Designing an antibody Fv against a HicA family toxin

The target is a HicA family toxin from Bacillota, the toxic half of a type II toxin-antitoxin system.

Target sequence: MTPKAMVRLLENNGFFIVDQRGSHCKLKNPFTGRQTIVPMQNRDLACGTERVILKQAGIKQVKEKGKTLC

Starting Fv: VH: QVQLQQPGAELVKPGASVRLSCKASGYTFTSKVMYWVRQRPGQGLQSIGGILVNNGEKNFNERFKTKATLTVDKSSSIAYLQLNSLTSEDSAVYYCTRLRVSSNTPRLDYWGQGTLVTVSA VL: DIQMTQTTSSLSASLGDRVTISCRASQDINKQINWYQQKPDGTVKLLIYYASKLASGVSSRFSGSGSGTDYSLTIKNLEQEDIATYFCQQSKTVNLTFGGGTKLEIK

Predicted starting complex, target first:
């Protein structure tokens, strides 16, 4: 998925942008204390990067099932 | 017109458990956090913890981690607080309240009327 | 945990007065403080958030101020309906903590 789509997904799950410097966007969930960083690049996030972001956010990726995106 | 409806009172025996309900209406229940606060007689407000309704993720004040269990029924828009192994020290008013998650300051923007729990032989 | 201290447990004031309720945090909370009113019947409502922002539907007679560790709630033109206990609460950490409360009475 794109970086912008990842940020939107995080915002729908209680995360807020707390800092955006250069090519990175830091988000924090004030209820859980979780935080993650989204690289704001002009291309889709690598599968490994998506997995790390979703893990740090506590979000299960497979709910769309088999989108094969990781 | 956000409303959080709680039963007025519960009378329970020492050693028992009780499950307190909080019926939410007037907003999208699954998009918010339901939080719980205790007030013992003559004392101030004490955080118990909350549940992120969407995914069930919980956060507890440390002293309540084993005393309390938080659950939700998404289809009926009801949040539950279960208190275990009740003693007279658990006699208090228990509020449900909605935590508005915010980048500035999360805040408890709507409150139930509270349930008075009395633990008595 | 961040400890919130309201050193004044009760206040007496007259109708029409201006009163100020203080709250001190055990560390810098960067204005991440809220204020609540609890009426004698147990009804609780949010008054002020982010130190100074007025919650929806709350009278402009209420105001909040402060920074760092020191914060206050001010009520001007005191009315009978302001009889209540006022609590501060920090949201800097995920473990929300309240001050001990300040009971306001009208003499």
């Amino acid at each position: 998925m794109t970086p912008k789509a990842m940020v939107r997904l995080l915002e729908n799950n209680g995360f807020f942008i707390v800092d955006q410097r250069g090519s990175h966007c830091k988000l924090k969930n004030p209820f859980t204390g979780r935080q993650t960083i989204v690289p704001m690049q002009n291309r889709d996030l690598a599968c490994g990067t998506e997995r790390v972001i979703l893990k740090q956010a506590g979000i299960k990726q497979v709910k769309e099932k088999g989108k094969t995106l990781c | 017109q956000v409303q959080l409806q709680q039963p007025g009172a519960e009378l329970v025996k020492p050693g028992a458990s009780v499950r307190l309900s909080c019926k939410a209406s007037g907003y999208t229940f699954t998009s918010k956090v339901m939080y719980w606060v205790r007030q013992r007689p003559g004392q101030g407000l004490q955080s118990i913890g909350g549940i992120l309704v969407n995914n069930g993720e919980k956060n507890f004040n440390e002293r309540f981690k084993t005393k309390a269990t938080l659950t939700v029924d998404k289809s009926s828009s009801i949040a539950y607080l279960q208190l275990n192994s009740l003693t007279s020290e658990d006699s208090a008013v228990y509020y449900c309240t909605r935590l508005r998650v915010s980048s500035n300051t999360p805040r408890l923007d709507y409150w139930g009327q509270g349930t008075l729990v009395t633990v008595s032989a | 945990d961040i400890q919130m201290t309201q050193t004044t447990s009760s206040l007496s004031a007259s109708l029409g007065d201006r009163v100020t309720i203080s709250c001190r945090a055990s560390q810098d909370i960067n204005k991440q403080i809220n204020w609540y009113q609890q009426k004698p019947d147990g009804t609780v409502k949010l008054l002020i958030y982010y130190a100074s922002k007025l919650a929806s539907g709350v009278s402009s007679r209420f105001s909040g101020s402060g920074s760092g560790t020191d914060y206050s709630l001010t009520i001007k033109n005191l009315e009978q309906e302001d009889i209540a206990t006022y609590f501060c609460q920090q949201s800097k950490t995920v473990n929300l903590t309240f001050g001990g409360g300040t009971k306001l009475e009208i003499k």

The site of interest spans two stretches of the toxin. One runs from a helix (Glu11 to Asn13) through Gly14 into a strand bearing Phe16 and Val18. The other runs from Lys28 to Gly33, with Pro30, Phe31 and Thr32 in a loop between strands.

Antibody residues are marked VH or VL, and unmarked residues belong to the toxin. Numbering is sequential along each chain. All structures and binding outcomes here are predictions, with no experimental measurements behind them. Each step makes one or more swaps in the baseline, the best design so far.

Step 1. VH N54V + VH S103A is a predicted gain. The starting Fv cannot be placed reliably on the toxin, but now VH Val54 in CDR-H2 rests against Asn13, and VH Ala103 in CDR-H3 against Phe16. Trading polar groups for small nonpolar ones plausibly makes these surfaces easier to bury, though neither swap can be credited alone. Both enter the baseline.

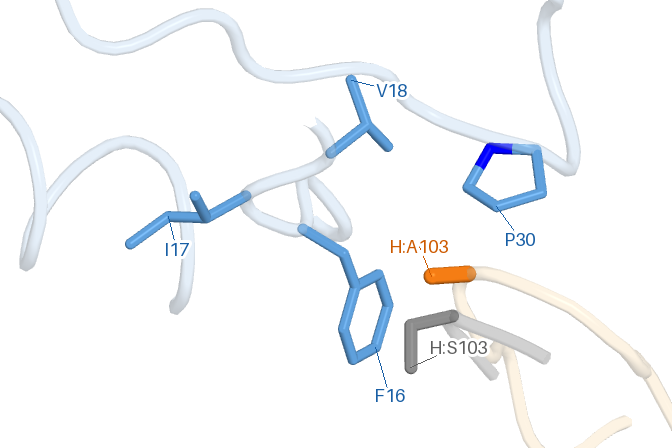
VH S103A, with the old side chain in gray, the new one in orange, and toxin residues Phe16, Ile17, Val18 and Pro30 in blue. In every panel, a dashed line is a polar contact in that particular model; the text goes by what most predictions agree on, which may be fewer bonds.

Step 2. VH A103W leaves the prediction about level. Tryptophan lies against Phe16 just as alanine does, and its much larger ring finds no additional partner. The baseline keeps alanine.

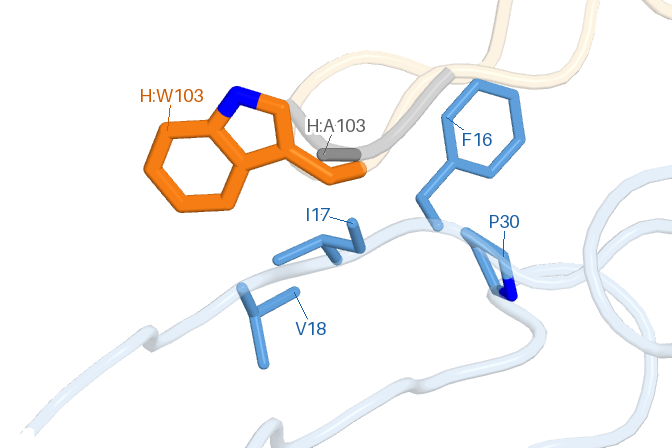
VH A103W beside toxin residues Phe16, Ile17, Val18 and Pro30.

Step 3. VH N59E + VL V94Y is disfavored by the calculation. In the baseline, VH Asn59 sits against Phe31 and hydrogen-bonds to its backbone, while VL Val94 in CDR-L3 grazes Pro30 through Gly33. The variant has no dependable placement and is dropped. Glutamate lacks the amide's hydrogen-bond donor and tyrosine may crowd the loop, so either could be responsible.

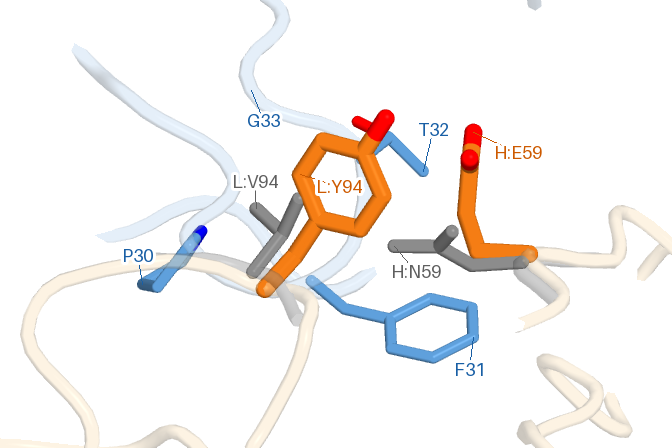
VH N59E + VL V94Y, overlaid on the earlier pose, near toxin residues Pro30 to Gly33.

Step 4. With VH V33P, the Fv is more likely to bind, by the model. This CDR-H1 position moves from Phe31 to Phe16 as the pose shifts, and VH Leu52 gains contact with Gly14 and Phe16. In exchange, VH Glu57 gives up Thr32 and a salt bridge to Arg34, and VH Asn59 loses its hydrogen bond. Proline rings often sit well on aromatic faces, which may help the new packing outweigh the lost polar contacts. The proline is carried forward.

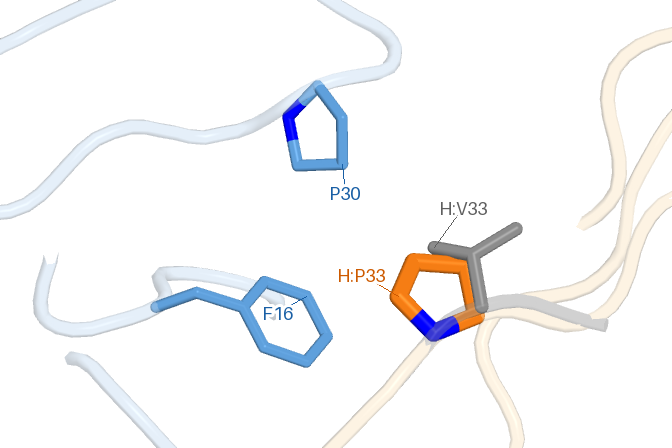
VH V33P with toxin residues Phe16 and Pro30, the earlier binder overlaid on the variant's pose.

Step 5. VH P106L + VL S91D brings a large predicted gain. VH Pro106 only brushes Lys28, whereas leucine settles against Pro30. VL Val94 also gains Pro30, while VH Tyr35 leaves Phe31. VL position 91 has no lasting toxin contact before or after. Better nonpolar cover for Pro30 is the likelier explanation, but an indirect effect of the aspartate remains possible. Both swaps join the baseline.

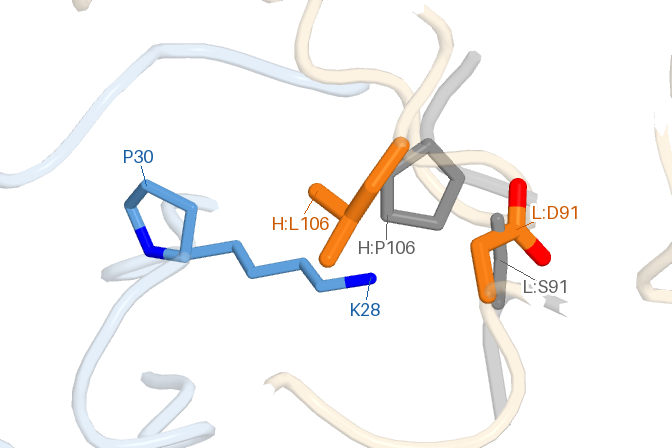
VH P106L + VL S91D with toxin residues Lys28 and Pro30.

Step 6. VH L52V + VH V101Q is strongly disfavored by the calculation. VH Leu52 spans Gly14, Phe16, Pro30 and Phe31; the shorter valine picks up Asn13 but misses Phe16 and Pro30. VH Val101 touches both of those, while glutamine keeps only Phe16 and hydrogen-bonds to the Glu11 backbone. The pose shifts, costing VH Ala103 its contact with Val18 and its backbone hydrogen bond to Lys28. New hydrogen bonds apparently cannot repay these losses, and the baseline stands.

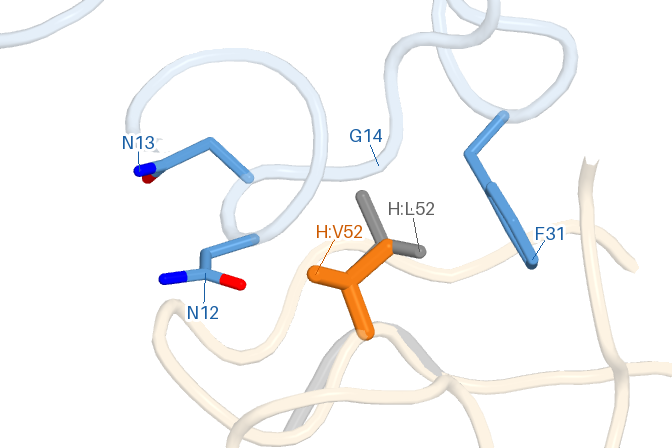
VH L52V with toxin residues Asn12 to Gly14 and Phe31, the earlier binder overlaid on the variant's pose.

Step 7. VH L99V + VH V101E gives a large predicted loss. VH Val99 meets Phe31 more fully than leucine does, but VH Glu101 keeps Phe16 without Pro30. The Fv shifts again, separating VH Pro33 from Phe16 and VH Leu52 from Gly14. A carboxylate is probably a poor match for this nonpolar patch, although the pairing prevents firm blame. Neither swap is kept.

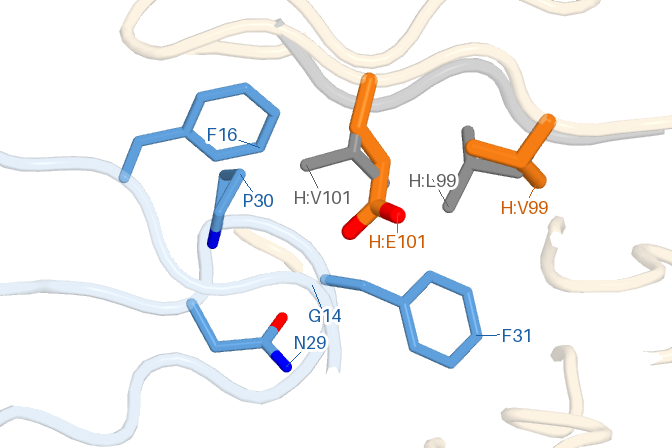
VH L99V + VH V101E near toxin residues Phe16, Pro30 and Phe31, the earlier binder overlaid on the variant's pose.

Step 8. VH I51Y + VL V94L makes the Fv much less likely to bind, by the model. VH position 51 merely skims Phe31 with either side chain, and VL Leu94 retains Phe31 but loses Pro30. So small a change in contacts does not explain so large a drop. The baseline is unchanged.

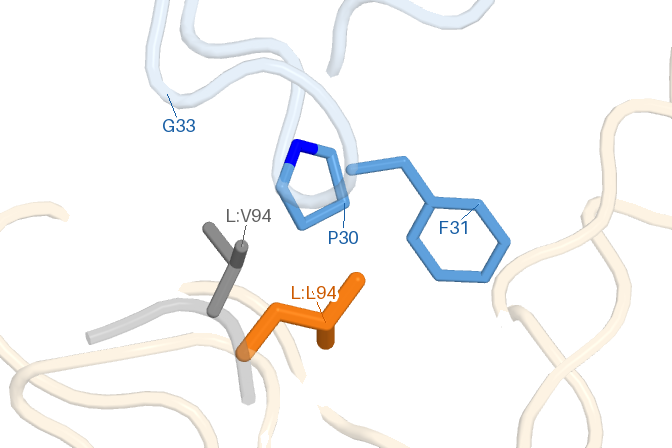
VL V94L beside toxin residues Pro30, Phe31 and Gly33.

Step 9. For VH G50Y + VH V54L, the result is a large predicted loss. Both turn glancing contacts into fuller ones, VH Tyr50 with Phe31 and VH Leu54 with Glu11 and Asn12. Yet the pose shifts, VH Leu52 loses Gly14, and VH Asn59 loses Phe31. The added bulk seems to displace existing packing, and the pair is set aside.

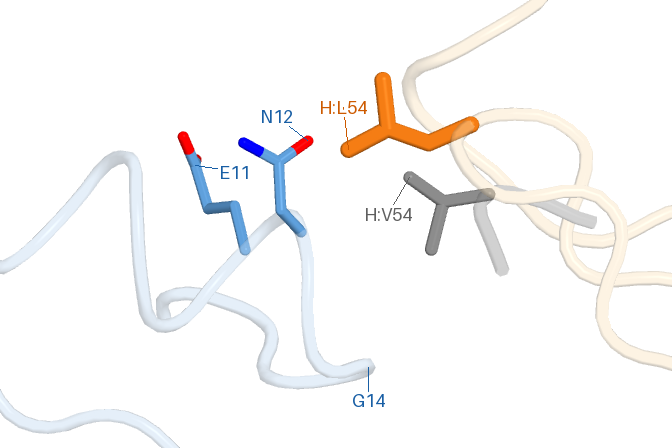
VH V54L beside toxin residues Glu11, Asn12 and Gly14.

Step 10. VH P33W + VH L52F is heavily disfavored by the calculation. VH Trp33 meets Phe31 instead of Phe16, and VH Phe52 holds only Gly14 of leucine's partners. VH Leu99 gains Phe31, but the hydrogen bond from VH Ala103 to Lys28 disappears. The rings may be too large to fit here together, and neither is kept.

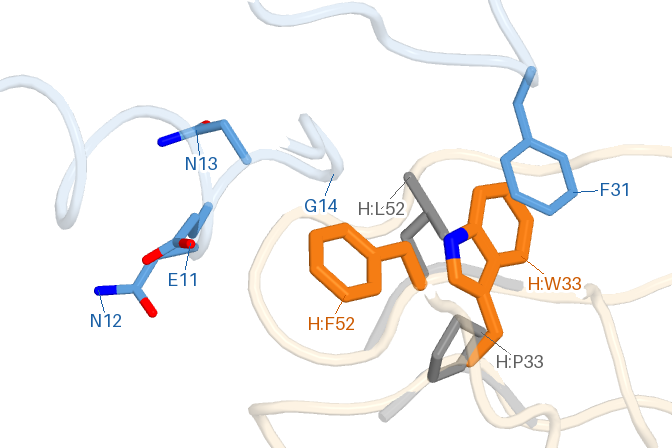
VH P33W + VH L52F near toxin residues Glu11 to Gly14 and Phe31, the earlier binder overlaid on the variant's pose.

Step 11. VH V101M is a predicted loss. Methionine adds Gly14 and Phe31 to valine's Phe16 and Pro30, but the pose moves. Although VH Glu57 regains its salt bridge to Arg34, VH Pro33 loses Phe16, VH Leu52 loses Gly14 and VH Ala103 loses Val18. Glutamine and glutamate here also came with shifts, suggesting that length is a problem even for a nonpolar side chain. Valine stays.

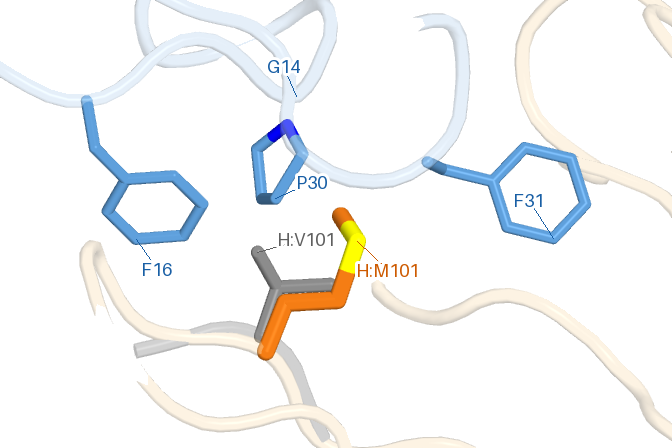
VH V101M with toxin residues Gly14, Phe16, Pro30 and Phe31, the earlier binder overlaid on the variant's pose.

Step 12. With VH G50Y + VH S102T, the design is less likely to bind, by the model. VH Ser102 lightly touches Val18 and Lys28, and threonine just Val18. VH Tyr50 again leans on Phe31 and, despite gains elsewhere, the same contacts of VH Leu52 and VH Asn59 vanish as in step 9. That repetition points toward crowding by the tyrosine. The baseline holds.

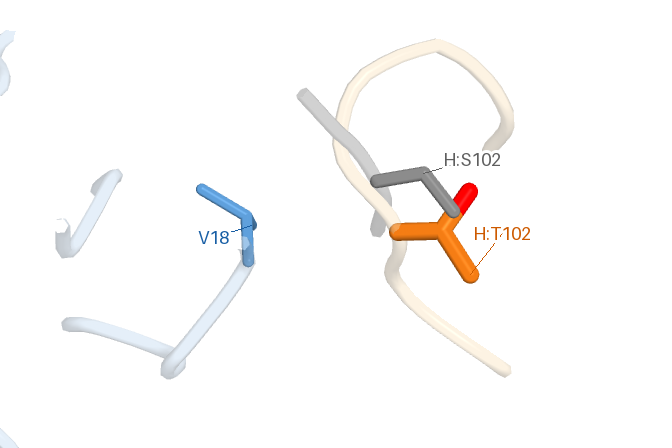
VH S102T beside toxin residue Val18.

Step 13. VH L52I + VL T93S is favored by the calculation. Isoleucine covers the same Gly14, Phe16, Pro30 and Phe31 as leucine, and VL position 93 makes no consistent toxin contact either way. Different branching might improve the fit, but the contacts do not reveal which swap helps. Both pass into the baseline.

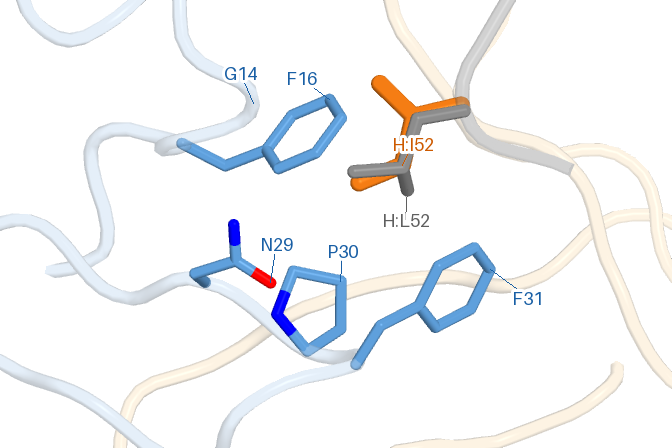
VH L52I among toxin residues Gly14, Phe16, Asn29, Pro30 and Phe31.

Step 14. VH T105S + VL V94L yields essentially no predicted change. Neither side chain at VH position 105 steadily engages the toxin. VL Leu94 trades Pro30 and Phe31 for Thr32 and Gly33, while VH Leu99 picks up Pro30, perhaps compensating. This tolerance hints that VH I51Y was the costlier swap in step 8, though the baseline differed then. Neither new swap is adopted.

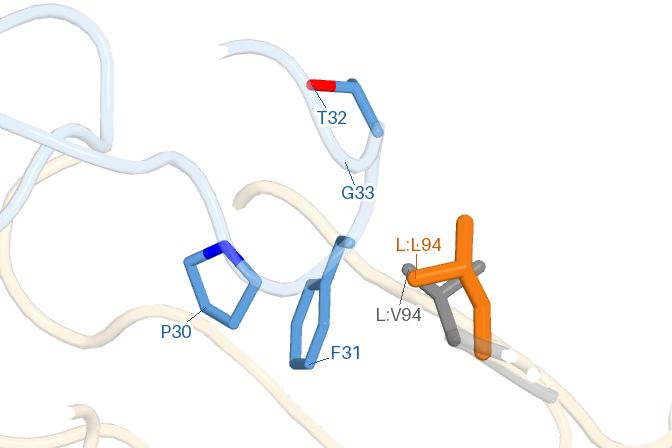
VL V94L beside toxin residues Pro30 to Gly33.

Step 15. VH N55S + VL V94L produces a large predicted loss. VL Leu94 makes the same trade as in step 14. VH Asn55, however, hydrogen-bonds to the Asn12 backbone, whereas the shorter serine only grazes Asn12 through Gly14. Comparing the two steps suggests that this bond matters considerably. The baseline stays as it is.

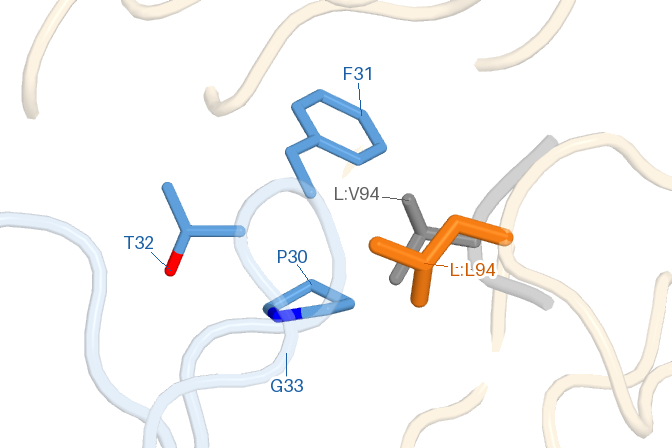
VL V94L with toxin residues Pro30, Phe31, Thr32 and Gly33.

Step 16. VH I52F leaves the Fv far less likely to bind, by the model. Phenylalanine keeps Gly14, Phe16 and Phe31 but misses Pro30. VH Pro33 gains Phe31, while VH Glu57 loses a hydrogen bond to Asn29. A broad, flat ring appears to fit this spot less well than a branched aliphatic chain, in keeping with step 10. Isoleucine remains.

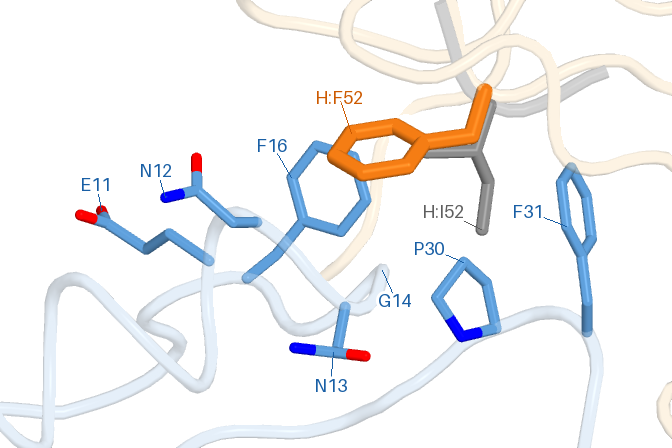
VH I52F among toxin residues Glu11 to Gly14, Phe16, Pro30 and Phe31.

The best design overall is the one from step 13, a large predicted gain over the start, with a confidently modelled interface. It carries V33P + L52I + N54V + S103A + P106L in VH and S91D + T93S in VL.

Final Fv: VH: QVQLQQPGAELVKPGASVRLSCKASGYTFTSKPMYWVRQRPGQGLQSIGGIIVVNGEKNFNERFKTKATLTVDKSSSIAYLQLNSLTSEDSAVYYCTRLRVSANTLRLDYWGQGTLVTVSA VL: DIQMTQTTSSLSASLGDRVTISCRASQDINKQINWYQQKPDGTVKLLIYYASKLASGVSSRFSGSGSGTDYSLTIKNLEQEDIATYFCQQDKSVNLTFGGGTKLEIK

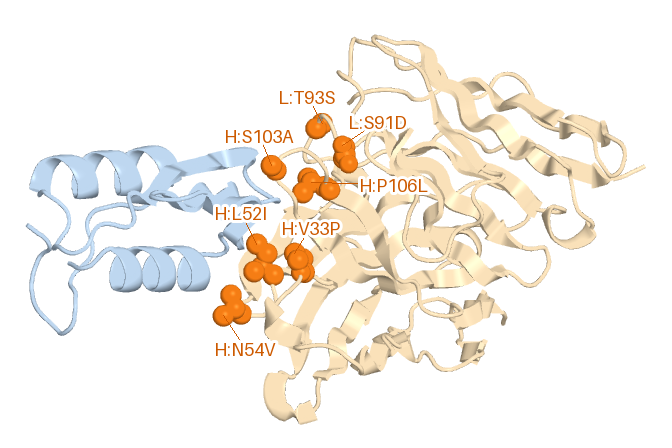
The final complex, with the toxin in pale blue, the Fv in pale orange and side chains that differ from the start as orange spheres.

Against this toxin, the predictions favor closely fitted aliphatic side chains around Phe16, Pro30 and Phe31. VH Ile52 reaches across that patch to Gly14, VH Pro33 rests on Phe16, and compact VH Val101 bridges Phe16 and Pro30. VH Leu106 and VL Val94 cover Pro30, with VL Val94 and VH Asn59 against Phe31.

Hydrogen bonds complete the modelled interface. VH position 55 appears to need asparagine's reach to the Asn12 backbone, VH Glu57 bonds to Asn29, and VH Ala103 makes a backbone bond to Lys28 while touching Val18.

The calculations argue against phenylalanine at VH position 52 and longer side chains at VH position 101. Less directly, paired swaps warn against large aromatics at VH positions 33, 50 and 51. Extra contacts, even a salt bridge, are not favored when they come at the expense of the packing around Gly14, Phe16 and Pro30.